Q: What is the target?

A: A diguanylate cyclase from Burkholderiaceae, possibly just one domain of it. Such enzymes make the bacterial messenger cyclic di-GMP.

Q: The target sequence is: MNRAHFFKLADKEVERSKRSGKPLSFVMIDADHFKRVNDTAGHQAGDKVLTQIVLEARRSLRSIDVIARLGGEEFCLMLPATAADGAMLIAERIRATIEALRIETEAGQLAGTVSLGCASLTNEIASVQELLAVADKALYTAKETGRNRVEG

The starting design, a 68-residue minibinder, is: QRLTRAEIERIADEAIAEHPELLEGLSGEKRRRVRRRLADRIAARQWMAGPKFVKALLKVTAKDVRAQ

This is the structural model for those sequences.
Amino acid sequence: MNRAHFFKLADKEVERSKRSGKPLSFVMIDADHFKRVNDTAGHQAGDKVLTQIVLEARRSLRSIDVIARLGGEEFCLMLPATAADGAMLIAERIRATIEALRIETEAGQLAGTVSLGCASLTNEIASVQELLAVADKALYTAKETGRNRVEG
Amino acid sequence: QRLTRAEIERIADEAIAEHPELLEGLSGEKRRRVRRRLADRIAARQWMAGPKFVKALLKVTAKDVRAQ
């Protein structure tokens, strides 16, 4: 899913969750050291890494959950009916699964990790942009404290 | 493609000037901290740095600094 489509769906889901009182969470995901992967193993290998991140994330997601690529190596999950604790558990499952992957490429077998930041809807965090800003802060903390981590 | 540090700082300054209520009550030192952190976060997420997202970054950053 592309960035524009994600924002359109996210606006609707935030409004729906506010009306129903049901929880909603976002998870931002960033591939750790992705430039290094491209520089050392080539762009085809980098593309395979990104594809594997999406595939493994989807194994932890329900059909109502959304994954979108927002940037070159950045993804966002939108998790309807999911509170902060649930989002942390899903994010940790994805982190652990990706940490365990070995990805076959023309440059050989690659390993990599992701960092993740979670945000959940509250009375004070009530727009798509605010959810993304909070998730981004958490992701920044994950990267600054060692990478390969979930922060919420 | 990449913005210069000067361009990022201008975006941060414009957002602060447009939304001064978000920094209400902060000391001069805390205001400088908000500006610095906002610029750093814009730099990290340049591809998302439209006005709505930058305002959201400012709001979250100011809230965090106020709590310190």

Where do they meet?

A: The site includes a helical stretch of the target from Gln129 to Lys143, with hydrophobic Leu132 and Ala133 among charged neighbours. Beside it lie Met28, Asp30 and Glu74 on strands, along with Arg3, Phe7 and Leu70. The binder approaches with its second and third helices and the loop between them. All structures and outcomes here are computed, and none has been tested experimentally.

Q: What do R41H and A56H do to the starting design?

A: Together they are predicted to weaken binding greatly. The binder's Arg41 forms a salt bridge with target Asp136 and a hydrogen bond to the Ala133 backbone, while its Ala56 nestles against target Gln129 and Glu130. Histidine may be too short for the first role or too bulky for the second, but the variant has no reliable placement to examine.

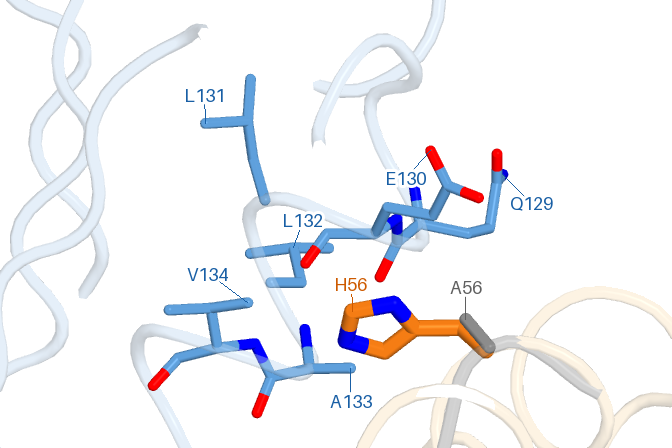
A56H laid onto the earlier pose near target Gln129, Glu130 and Ala133, with the old side chain gray, the new one orange and target residues blue. Each close-up shows one of several predicted models, with close polar atoms joined by dashes; the text goes by what most predictions agree on, which may be fewer bonds.

Q: And K52R with A56V?

A: A large loss of binding is predicted, with no dependable pose. Both positions, in the binder's third helix, originally touch target Gln129. Arginine keeps the charge, so crowding by the branched valine is a plausible cause, though neither swap is isolated.

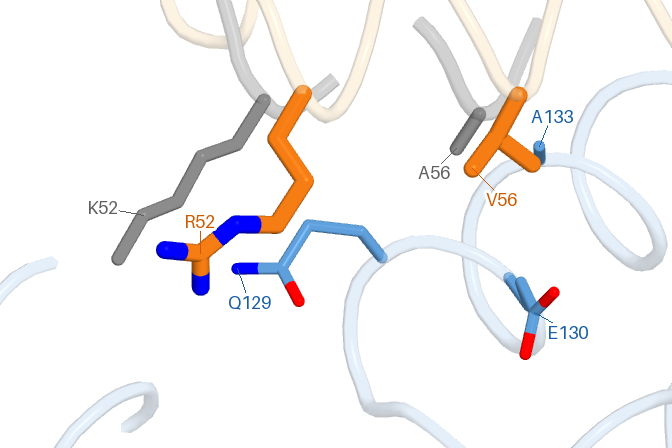
A56V and K52R near target Gln129, Glu130 and Ala133.

Q: What about L57K, in the same helix?

A: This swap alone is predicted to diminish binding sharply. The binder's Leu57 rests on target Ala133, a nonpolar surface that probably cannot compensate for burying a charge. The lysine variant finds no clear docking position.

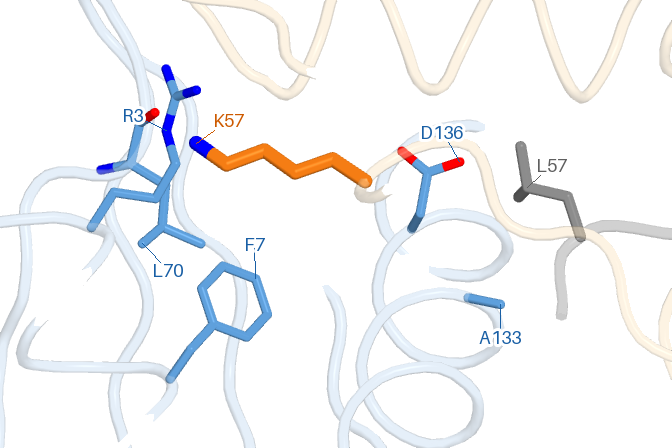
L57K laid onto the earlier pose, with target Ala133 and Asp136.

Q: How does R45N, in the loop, fare?

A: It is predicted to weaken binding severely, leaving the pose uncertain. The binder's Arg45 lies against target Met28 and forms salt bridges with Asp30, Glu74 and Asp136. Short, neutral asparagine presumably cannot span that acidic cluster or offset its charge.

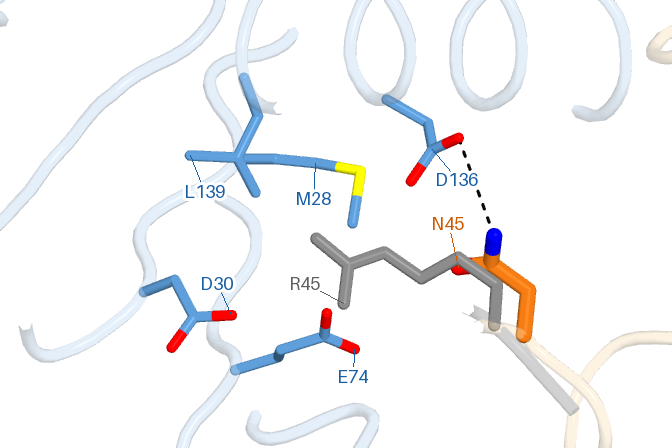
R45N near target Met28, Asp30, Glu74 and Asp136.

Q: What happens with R41Y, R45K, M48F and F53W?

A: The set is predicted to diminish binding. It replaces both binder arginines that pair with target Asp136 and enlarges Met48 and Phe53, which touch target Leu132. Lysine keeps a positive charge but lacks arginine's broad hydrogen-bonding head. With no trustworthy pose, the blame cannot be divided.

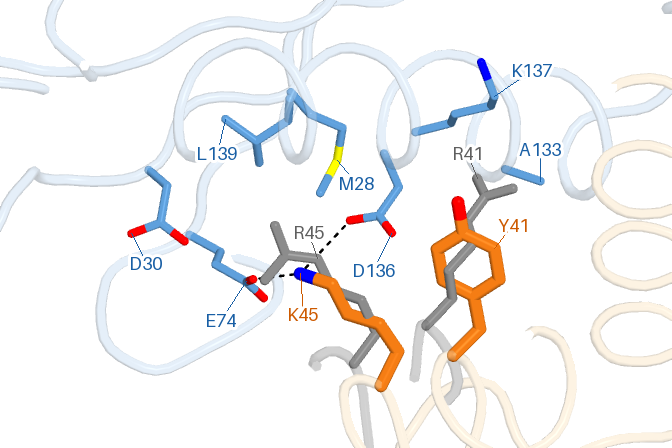
R45K and R41Y near target Asp30, Glu74, Asp136 and Lys137.

Q: And A39I, in the second helix?

A: It is predicted to strengthen binding, and this design becomes the running best. Neither side chain steadily touches the target. Elsewhere, the binder's Phe53 trades contact with target Ala133 for Gln129, and its Trp47 stops packing against target Glu74. Isoleucine may firm up the binder's fold, but the contacts do not explain the gain.

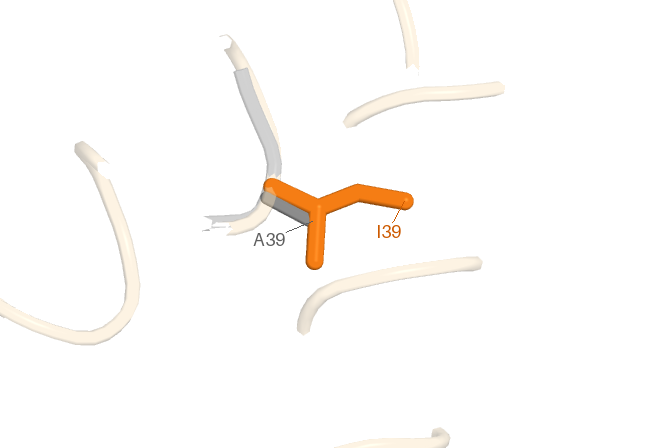
A39I, with no target residue close enough to draw.

Q: What does T4S do on that background?

A: Predicted binding is essentially unchanged, so the swap is not kept. Both small hydroxyl side chains sit in a loop near the binder's start, without lasting target contact.

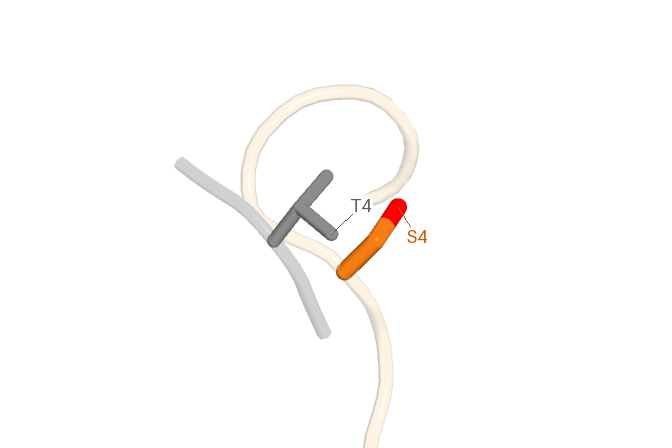
T4S, with no target residue within drawing range.

Q: What about reversing a charge with K52E?

A: Here it is predicted to weaken binding greatly. Glutamate touches target Gln129 just as lysine does. The binder's Phe53 shifts from Gln129 back to Ala133, and its Lys59 loses a hydrogen bond to the target's Glu124 backbone. These shifts do not clearly account for so large a drop.

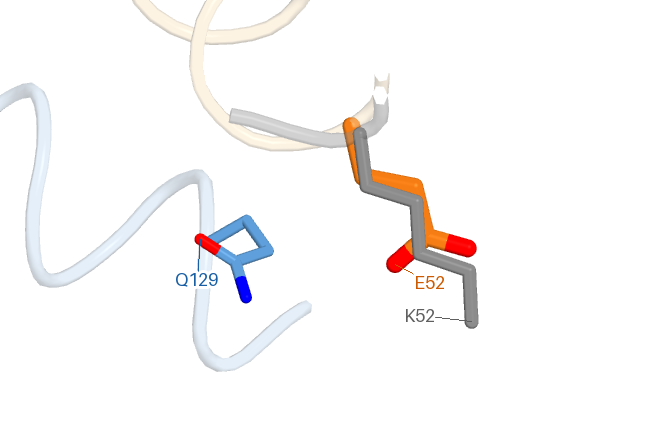
K52E beside target Gln129.

Q: And W47Y together with K52E?

A: The pair is predicted to diminish binding relative to the running best. The binder's Trp47 covers target Arg3, Phe7, Leu70 and Leu132 and hydrogen-bonds to Glu74. Tyrosine keeps that bond and gains Gly71, but its smaller ring leaves Phe7 and Leu132. Since K52E alone fares worse, the loss cannot simply be assigned to tyrosine.

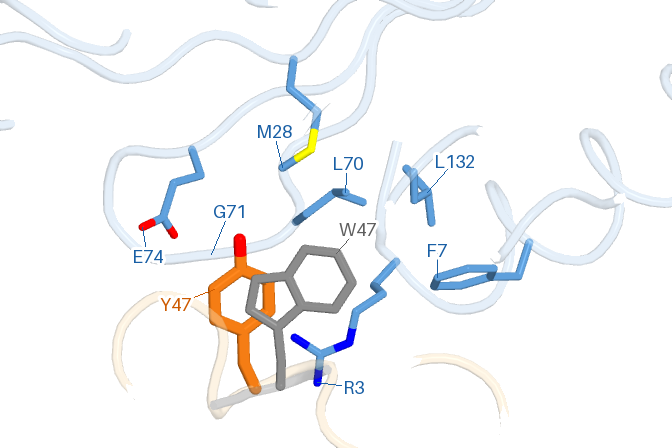
W47Y among target Arg3, Phe7, Leu70, Glu74 and Leu132.

Q: How do R37K and F53M fare?

A: They are predicted to boost binding, and both enter the running best. Binder position 37 has no steady target contact with either residue. At 53, phenylalanine touches target Phe7, Gln129 and Leu132, whereas methionine gives up Phe7 and adds Ala133. Its flexible chain may fit the helix surface better, though the credit could be shared.

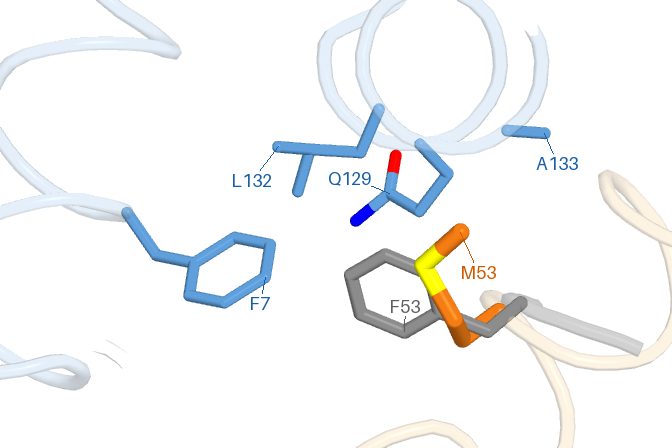
F53M near target Phe7, Gln129, Leu132 and Ala133.

Q: What does K52E do in this design?

A: This time predicted binding holds about level, and the swap is not adopted. The contact with target Gln129 persists. The contrast with its earlier result suggests that its effect depends on the surrounding binder, perhaps on neighbouring position 53.

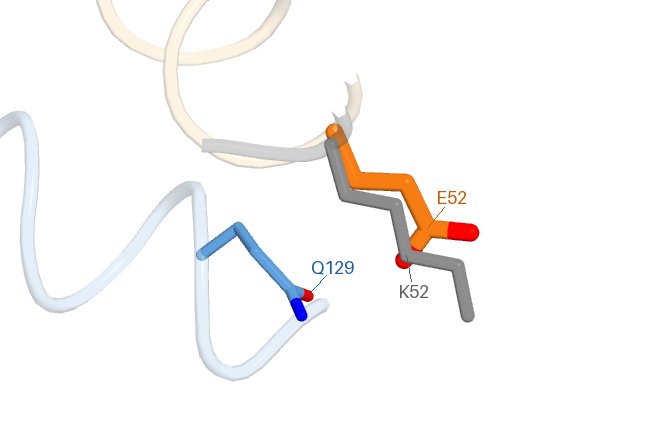
K52E next to target Gln129.

Q: And R2H?

A: It makes no appreciable difference to predicted binding, and the running best stands. Neither arginine nor histidine at this binder loop position has a steady partner on the target.

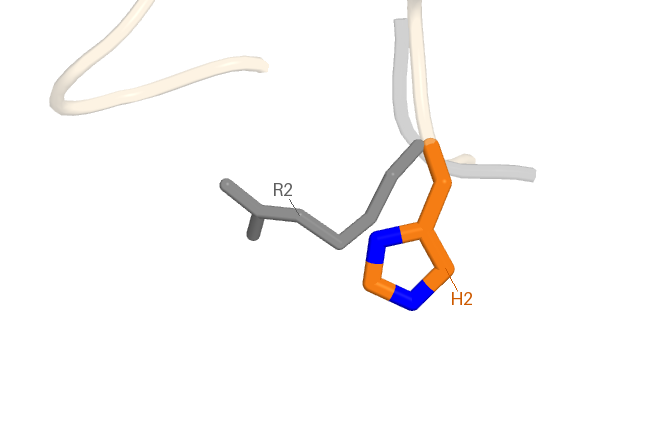
R2H, with no target residue near enough to show.

Q: What about R41E, L57K, K59E and K63H?

A: These are predicted to weaken binding drastically, and no credible pose emerges. The binder's Arg41, Lys59 and Lys63 pair with target Asp136, Glu130 and Glu124, respectively. Two of those attractions would become repulsions and the third would probably fade. L57K, already damaging alone, again brings charge to target Ala133.

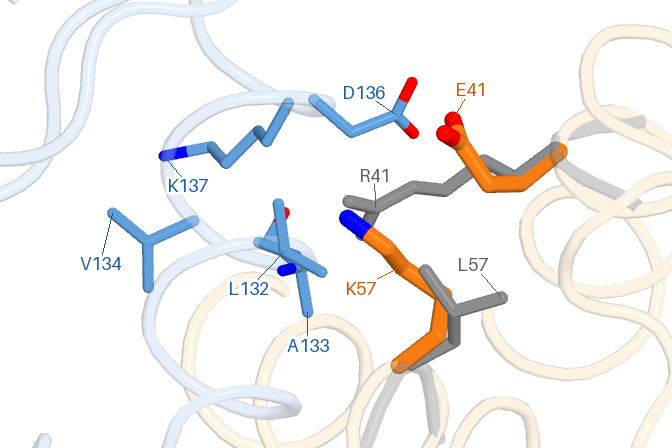
R41E and L57K laid onto the earlier pose near target Ala133, Asp136 and Lys137.

Q: And M48Q, K52E, M53E and K63M?

A: Predicted binding is diminished by a wide margin. The binder's Met48 lies against target Met28 and Asp136, but glutamine only grazes Arg3. Glu53 keeps target Gln129 while losing Leu132 and Ala133, and Met63 exchanges the Glu124 salt bridge for contact with Ile125. The binder's Arg41 and Arg45 also lose their bridges to Asp136 and Asp30, respectively. Stripping away hydrophobic contact may unsettle these charge pairs.

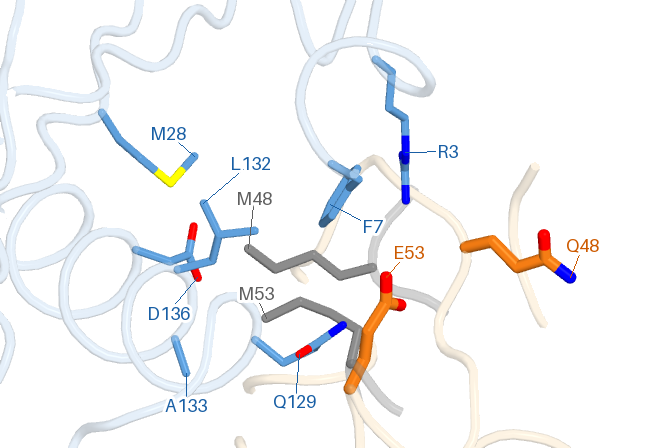
M53E and M48Q near target Arg3, Met28, Leu132 and Ala133.

Q: What does M48E do by itself?

A: It is predicted to weaken binding greatly. Glutamate leaves target Met28 and Asp136 and merely brushes Arg3, while the binder's Arg45 loses its bridge to target Asp30. Like glutamine, it seems too polar for methionine's place, and Asp136 may also repel it.

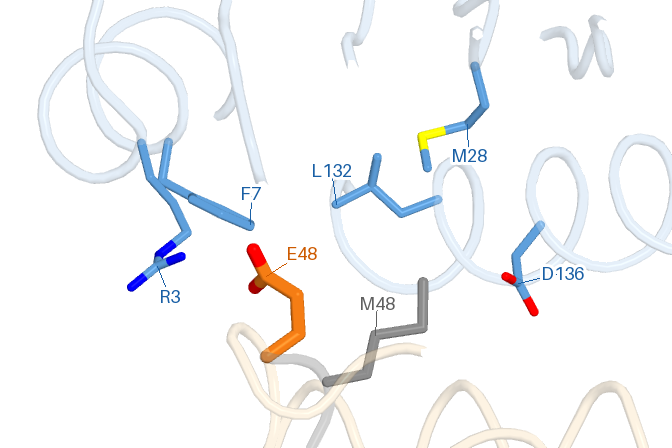
M48E near target Arg3, Met28 and Asp136.

Q: How about R45F?

A: It is predicted to diminish binding steeply, with the binder's placement unresolved. A phenyl ring could lie against target Met28, but offers nothing to Asp30, Glu74 or Asp136. Taken with asparagine's result, this suggests that neither bulk nor polarity alone replaces the arginine.

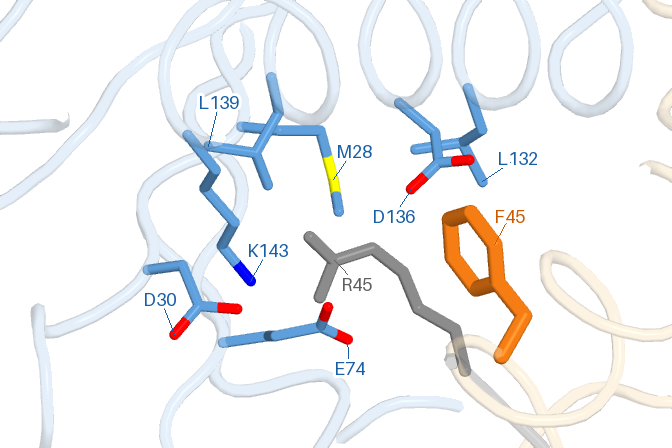
R45F near target Met28, Asp30, Glu74 and Asp136.

Q: What comes of K37Y with M53F?

A: The pair is predicted to weaken binding. The binder's Tyr37 newly reaches target Lys137 and Tyr140, but Phe53 lacks methionine's contact with Gln129, and Trp47 loses target Leu132. This fits a preference for methionine at 53 without isolating it, and shows that new contacts need not bring a gain.

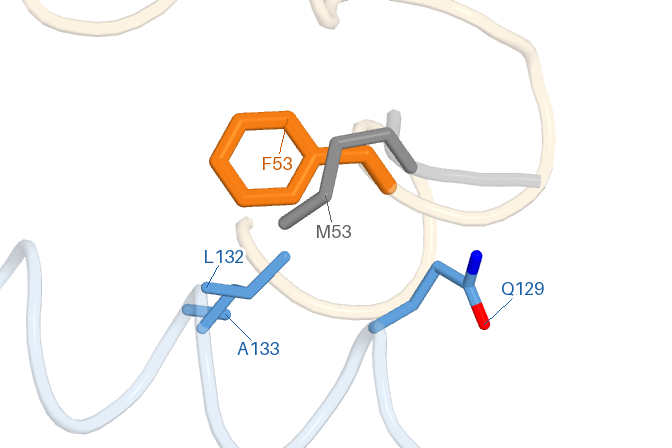
M53F near target Gln129, Leu132 and Ala133.

Q: And R2H, K52E, T61I and V65I?

A: Together they are predicted to boost binding, and all join the running best. Glu52 still touches target Gln129, the others have no steady target contact, and the binder's Arg41 moves from target Lys137 to Tyr140. R2H and K52E are each neutral alone on this background, so the isoleucines may help, perhaps by stabilizing the third helix's packing. No design tests them separately.

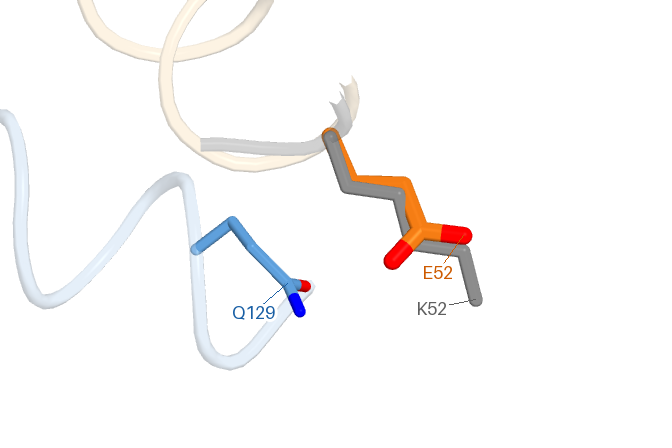
K52E alongside target Gln129.

Q: What about R41I, M53L, A56Y and K59H?

A: They are predicted to diminish binding heavily, with no convincing pose. The swaps remove the binder's salt-bridge partners for target Asp136 and Glu130, put a branched chain against Leu132 and Ala133, and place a large ring where alanine meets Gln129 and Glu130. Several of these could contribute.

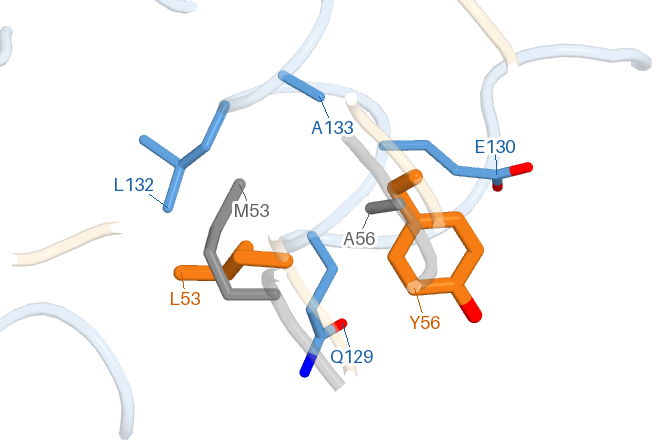
A56Y and M53L near target Gln129, Glu130, Leu132 and Ala133.

Q: Which design is best overall?

A: The one carrying R2H, R37K, A39I, K52E, F53M, T61I and V65I. It has a confidently modelled interface and is predicted to bind far more strongly than the start. Its sequence is: QHLTRAEIERIADEAIAEHPELLEGLSGEKRRRVRRKLIDRIAARQWMAGPEMVKALLKVIAKDIRAQ

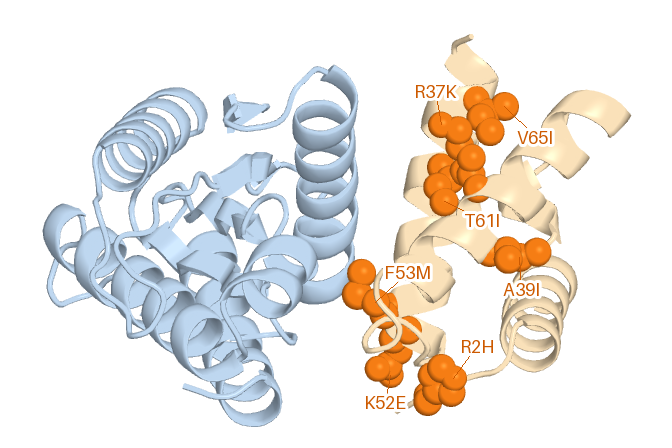
The final complex, with the target pale blue, the binder pale orange and side chains that differ from the start as orange spheres.

Q: What does this target want from a binder?

A: The predictions favor arginine at binder position 45, facing target Asp30, Glu74 and Asp136. The best design supports it with more charge pairs: binder Arg41, Lys59 and Asp64 meet target Asp136, Glu130 and Lys137, though none is tested singly.

They also favor hydrophobic side chains alongside: Met48 in the binder's loop, and Met53, Leu57 and Val60 along the target helix around Ala133. The binder's Trp47 combines a broad aromatic surface with a hydrogen bond to target Glu74. Position 56 probably needs to stay small, although larger residues appear only with other swaps. Isoleucine helps at 39, and possibly at 61 and 65, without steady target contact.

What they disfavor is replacing Arg45, putting glutamate at 48 or lysine at 57, and, less certainly, polar residues at 53 or the loss of positive charge at 41 and 59. Glutamate at 52 is tolerated only in some backgrounds.